How does a small protein hold on to a surface made of an exposed strand, charged side chains and a few nonpolar ones? It has to satisfy backbone hydrogen bonds and accommodate those side chains while competing with water. Here that surface belongs to glutaredoxin 2 from Caballeronia glebae, and the binder is a 93-residue miniprotein.

The target sequence: MTSVSGAPFVLYGRAWCHLCGDMRAELEPIAARHGLGVEWIDIDEDPLLEARYDERVPVLTLDGVELCQYRLDARAVHAALGARRP

The starting binder: GEILTVRLRKRRREERRARRLPEGYRLVREITVKVRREDLPRAIKELLRRVGGSNAEEAYEDYSGADRIEIDEDGNTILYFLDGRSLYEVRIQ

Backbone model:
């Protein structure tokens, strides 16, 4: 569950997942604009992640806090980014 | 300091035998970070360690630990580290 320093966004997904790909593509420019990195994780690589996120992917977190699932929620993302800075 | 984008992609071999890089390997994890040029060796090592790469200690400024080094169409350096069935691709932009 720990994020990489400089990559506070974590997107949990699966290979061959259209919604996961869509969310990743929508998040990338937002993260880039804010100078923040993104980590994408295939949940099938970790039994604990699979147990937690099975049937829920894609799930997006920022600083460990879940923001949205299935589709990017731009309002939730921008609100979380605002709370993160000043 | 010059700010670089480092993108690490961890891939898993879909078959037992190695194939042309990165063909035959499925993406299972990707981390993108922005780092200062002077922090690049440390950042690469930390990313490799986080995703389970045993070559982290050898990923330093001269890239001597990489199994393969390529330059992409845009002139960006790509490092490949092989570790069992896993392929770690580090792209420095």
């Amino acid at each position: 569950m720990t994020s990489v320093s400089g990559a506070p966004f974590v997107l949990y997904g699966r290979a061959w997942c259209h919604l996961c790909g869509d969310m990743r593509a929508e998040l990338e420019p937002i993260a880039a604009r804010h100078g923040l990195g993104v980590e994408w994780i295939d949940i099938d690589e970790d039994p604990l992640l699979e147990a937690r996120y099975d049937e829920r992917v894609p799930v997006l977190t920022l600083d460990g806090v879940e923001l949205c699932q299935y589709r990017l929620d731009a309002r939730a993302v921008h609100a979380a980014l605002g709370a993160r800075r000043p | 300091g010059e700010i670089l984008t480092v993108r690490l992609r961890k891939r898993r071999r879909e078959e037992r035998r190695a194939r042309r890089l990165p063909e035959g390997y499925r993406l299972v994890r990707e981390i993108t970070v922005k780092v200062r040029r002077e922090d690049l060796p440390r950042a690469i090592k930390e990313l490799l360690r986080r995703v389970g790469g045993s070559n982290a200690e050898e990923a330093y400024e001269d890239y001597s630990g990489a199994d393969r080094i390529e330059i992409d169409e845009d002139g960006n350096t790509i490092l490949y580290f092989l570790d069992g069935r896993s392929l770690y691709e580090v792209r420095i932009q």

Every structure and outcome here is computed, with no assay behind it. At the start, the binder's second strand pairs with the target's strand through backbone hydrogen bonds to V38, W40 and D42, with help from the binder's first strand and first helix. Each candidate mutates the working design, the best binder so far, and is compared with it.

## R7V

Is the R7V candidate predicted to be a stronger binder than the starting design, or a weaker one? A stronger one. R7, on the binder's first strand, forms a salt bridge with target E28, whereas valine makes no steady contact with the target. The contacts do not explain the gain, though valine's preference for strands may help. R7V enters the working design.

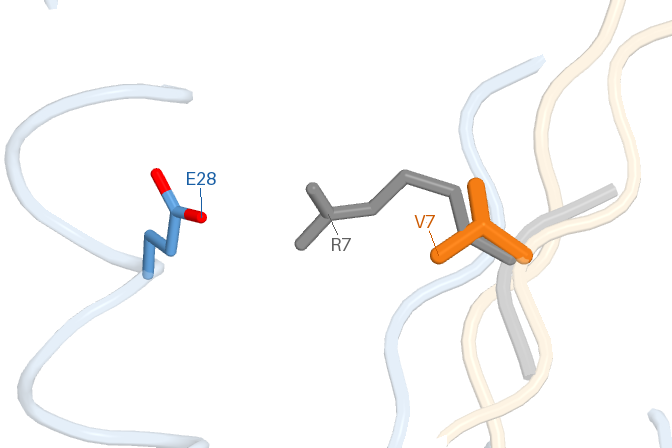
R7V near target E28, with the old side chain in gray, the new one in orange and target residues in blue. Only one of the repeated predictions is pictured each time, with dashes for its possible hydrogen bonds; the description keeps to bonds found in a majority of the models.

## E30L

What should E30L mean for target engagement? Probably much weaker engagement. E30, in the binder's second strand, makes a salt bridge with target R24 and a backbone hydrogen bond with target W40. With leucine, the complex can no longer be placed with confidence. Leucine cannot pair with arginine's charge, which may account for the loss. E30 stays.

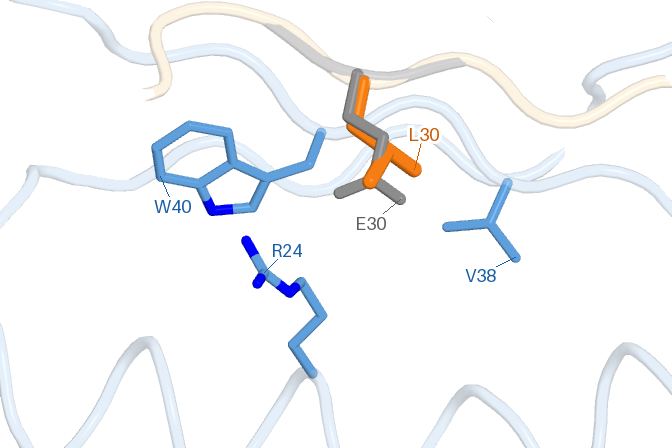
E30L with target R24, V38 and W40.

## T32I

What does T32I do to predicted affinity? It raises it. Farther along the binder's second strand, threonine and isoleucine make the same backbone hydrogen bond with target V38, while binder R50 stops packing against target S3. No new contact accounts for the gain. Isoleucine keeps threonine's strand-friendly branching and is more hydrophobic, which may suit a partly covered position. T32I is carried forward.

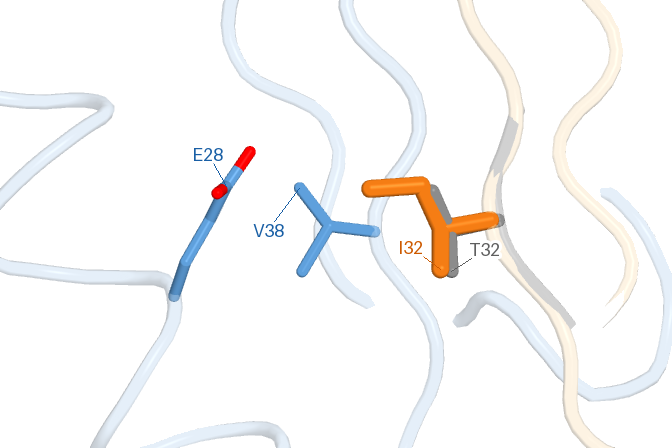
T32I with target E28 and V38.

## R26H

Is R26H bad news for modelled binding? Yes, it suffers. From the binder's second strand, R26 forms salt bridges with target D42 and E45. Histidine has no lasting contact, and binder R29 also loses its packing against target I41. Being shorter and mostly uncharged, histidine is probably a poor partner for these acids. The working design keeps R26.

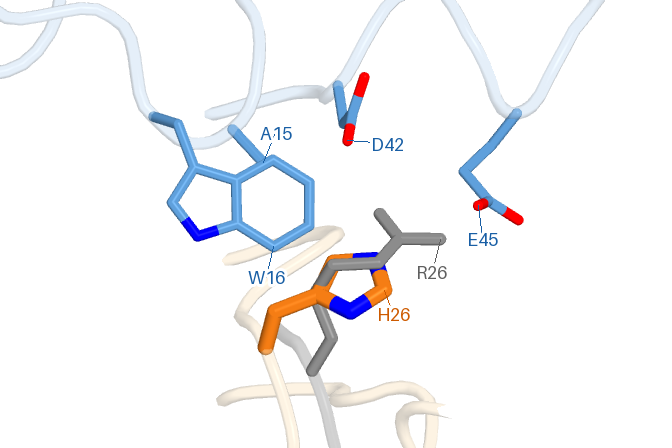
R26H with target A15, W16, D42 and E45.

## L27F

How does L27F look for binding? Very poor: predicted binding deteriorates sharply. L27, on the binder's second strand, rests against target W40. Phenylalanine keeps that contact and also packs against target R24, so the contacts alone do not explain the drop. Perhaps the rigid ring fits this spot less comfortably than leucine does. L27 remains.

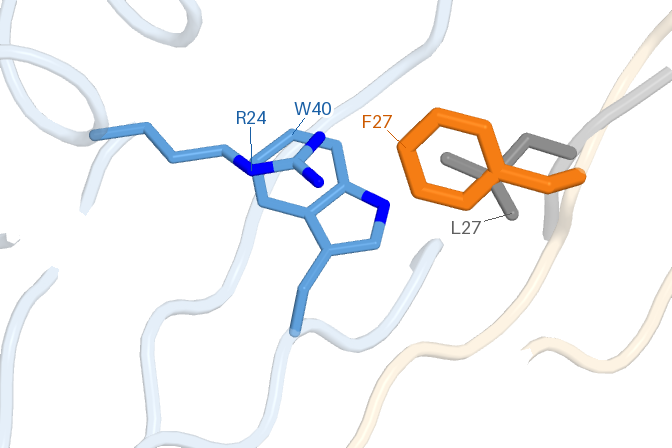
L27F with target R24 and W40.

## I32E

Does I32E strengthen or weaken the predicted complex? It weakens it greatly. Isoleucine holds a backbone hydrogen bond to target V38, but the glutamate candidate has no reliable docked arrangement. A negative charge near target E28 may be repelled, and glutamate favors strands less than either isoleucine or threonine. The working design retains I32.

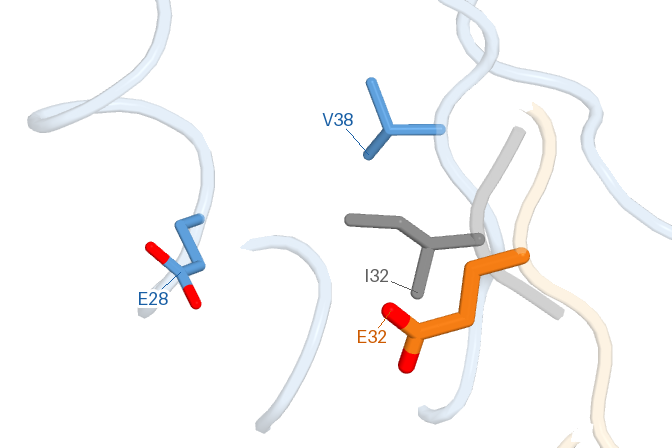
I32E with target E28 and V38.

## E30Y

Would the E30Y candidate be expected to bind more strongly than the working design, or more weakly? More weakly. Tyrosine preserves the backbone bond to target W40, packs against target R24 and W40, and hydrogen-bonds to target E28, where glutamate brought like charges close together. However, the salt bridge to R24 disappears, and binder I31 loses contact with target V4.

The new contacts may explain why tyrosine costs less than leucine, but they apparently cannot replace the charge pair. E30 is kept.

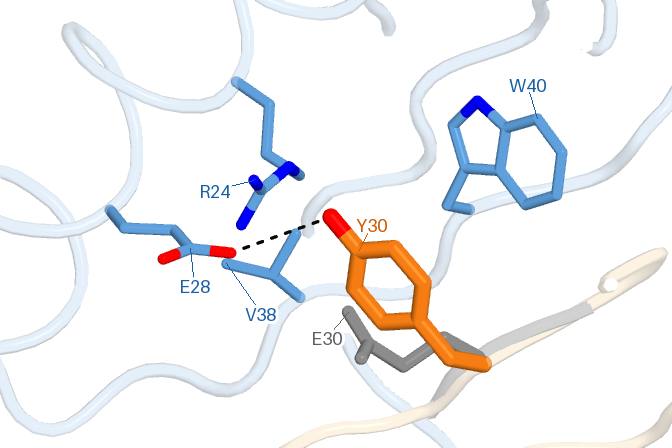
E30Y with target R24, E28, V38 and W40.

## R29Q

What consequence would you predict for R29Q? Probably far weaker engagement. R29, on the binder's second strand, forms a salt bridge with target E39 and lies against target I41. Glutamine still packs on I41 but offers E39 only a neutral hydrogen bond, and binder I31 loses its contact with target V4. This suggests that the positive charge matters beyond hydrogen bonding alone. R29 stays.

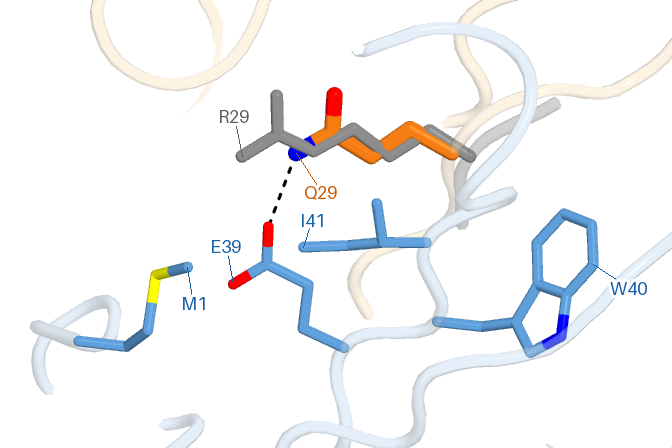
R29Q with target M1, E39, W40 and I41.

## R29F

What does R29F do to the binder's computed affinity? It lowers it steeply. Arginine's contacts with target E39 and I41 give way to a complex with no dependable pose. A ring could in principle cover I41, but it has no charge to offer E39. As with glutamine, the missing salt bridge is a likely cause, and the mutation is dropped.

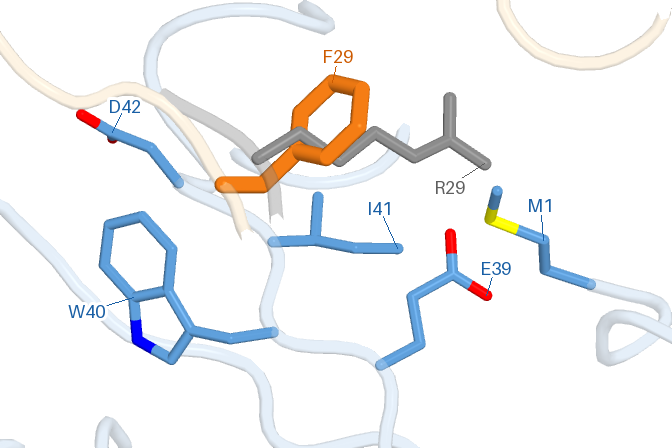
R29F laid onto the earlier design's pose, with target M1, E39, W40, I41 and D42.

## R26E and R50E

Do R26E and R50E together spell trouble for binding? Yes, predicted binding suffers badly. Binder R26 pairs with target D42 and E45. R50, on the binder's first helix, pairs with target E39, packs against target V4 and hydrogen-bonds to the backbone of target T2. With both charges reversed, no convincing placement emerges. Repulsion between acids is plausible at either site, but the blame cannot be divided. Both arginines remain.

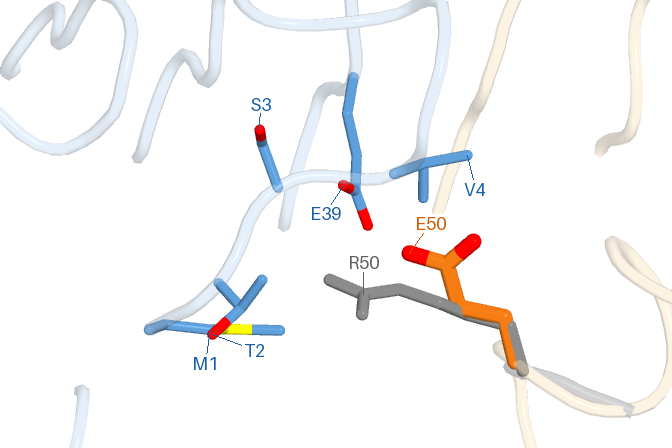
R50E laid onto the earlier design's pose, with target M1, T2, S3, V4 and E39.

## R12K and R50V

How does the pairing of R12K and R50V look? Very poor, with a large fall in modelled binding. On the binder's first strand, lysine preserves R12's salt bridge to target E45. Valine at binder position 50 still touches target V4 but loses arginine's bonds to target E39 and T2, and binder V33 loses contact with target A7. These losses make R50V the likelier cause, although neither mutation is tested alone. Neither is kept.

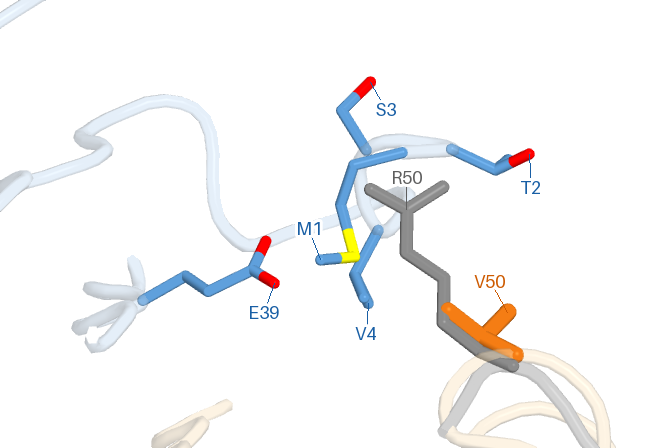
R50V with target M1, T2, S3, V4 and E39.

## K34F and E46R

Do K34F and E46R together strengthen or weaken the modelled complex? They strengthen it. Neither original residue has a steady target contact. F34, on the binder's second strand, now packs against target A32, G35 and L36, at the end of a helix and in the loop that follows. R46, on the binder's first helix, just grazes target S5. Meanwhile binder I31 and V33 lose their contacts with target V4 and A7, respectively.

The ring may help by covering a nonpolar patch, and arginine may suit a generally acidic site. Their contributions cannot be separated, and both join the working design.

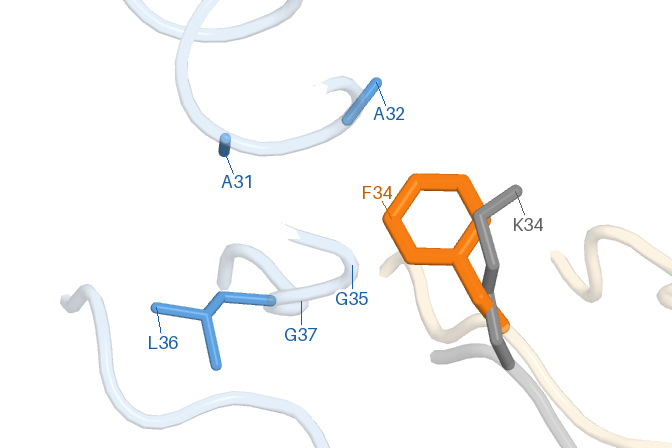
K34F with target A31, A32, G35, L36 and G37.

## R36K

Is the R36K candidate a stronger or a weaker binder in the prediction? Neither; it binds about equally. R36, on the binder's second strand, has no persistent target contact, and lysine only brushes target M1. Exchanging positive side chains at the margin seems to matter little, so the working design is unchanged.

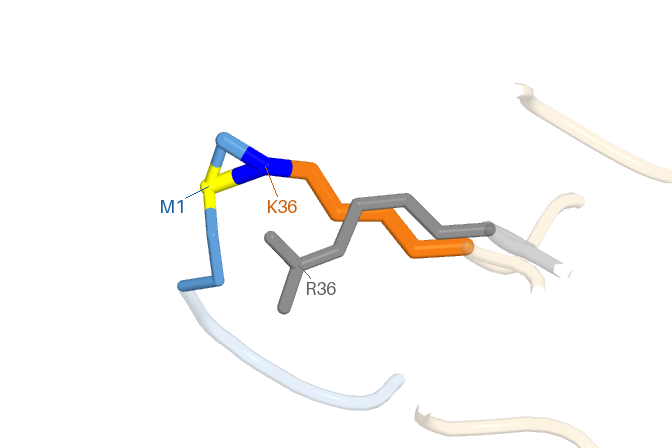
R36K with target M1.

## L27Y

How would you expect L27Y to affect engagement? It probably weakens it. Leucine packs against target W40, which tyrosine hardly reaches. Contacts appear elsewhere, with binder F34 on target G37, binder L47 on target V4 and binder R50 bonding to the backbone of target T2, but they do not compensate. Together with phenylalanine, this suggests that an aromatic ring fits here less well than leucine. L27 stays.

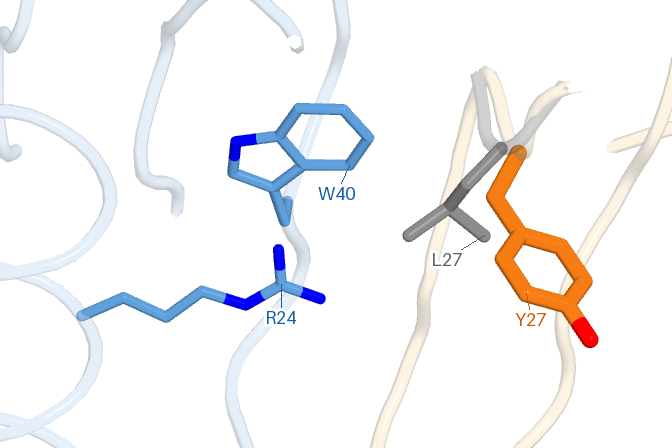
L27Y with target R24 and W40.

## R46K

What does R46K do to predicted affinity? Nothing meaningful; it holds steady. At this position on the binder's helix, arginine and lysine both skim target S5. They appear interchangeable, but because both are positive, this does not show whether the charge itself helps. The working design keeps R46.

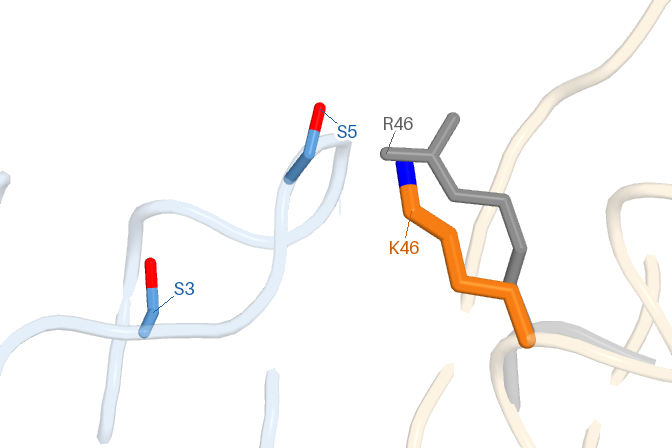
R46K with target S3 and S5.

## E30K

Is E30K unwelcome news for computed binding? Yes, it suffers severely. Binder E30 pairs with target R24 and bonds to the backbone of target W40, at the price of sitting near target E28. Lysine might seem a match for E28, yet the candidate finds no trustworthy pose. Repulsion from R24 is a plausible reason, consistent with leucine and tyrosine also falling short of glutamate. E30 remains.

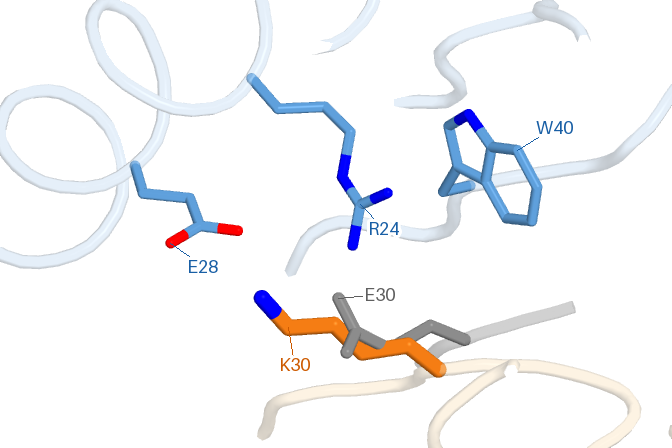
E30K laid onto the earlier design's pose, with target R24, E28 and W40.

## What this target asks of a binder

The best design overall carries R7V, T32I, K34F and E46R. It is predicted to bind far better than the start, with a confidently modelled interface.

Its sequence: GEILTVVLRKRRREERRARRLPEGYRLVREIIVFVRREDLPRAIKRLLRRVGGSNAEEAYEDYSGADRIEIDEDGNTILYFLDGRSLYEVRIQ

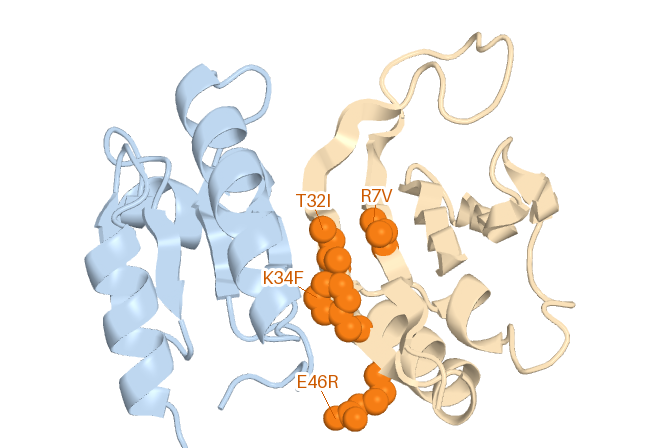
The final complex, with the target in pale blue, the binder in pale orange and the side chains that differ from the start as orange spheres.

The predictions favor a binder strand whose positions 28, 30 and 32 hydrogen-bond to the backbone of target D42, W40 and V38. Its side chains should complement the target's charges: binder R26 toward target D42 and E45, binder R29 toward target E39, and binder E30 toward target R24. Binder R12 and R50 add salt bridges to target E45 and E39, respectively, though their separate worth is untested.

The favored nonpolar binder residues are leucine at 27 against target W40, isoleucine at 32 against target E28, and valine over arginine at 7. Phenylalanine at 34, covering target A32, G35 and L36, is favored in combination with arginine at 46. Peripheral binder positions 36 and 46 accept either arginine or lysine.

The predictions argue against aromatic rings at binder position 27, glutamate at 32, and removing or reversing the charges at 26, 29 and 30, even when a replacement makes more contacts.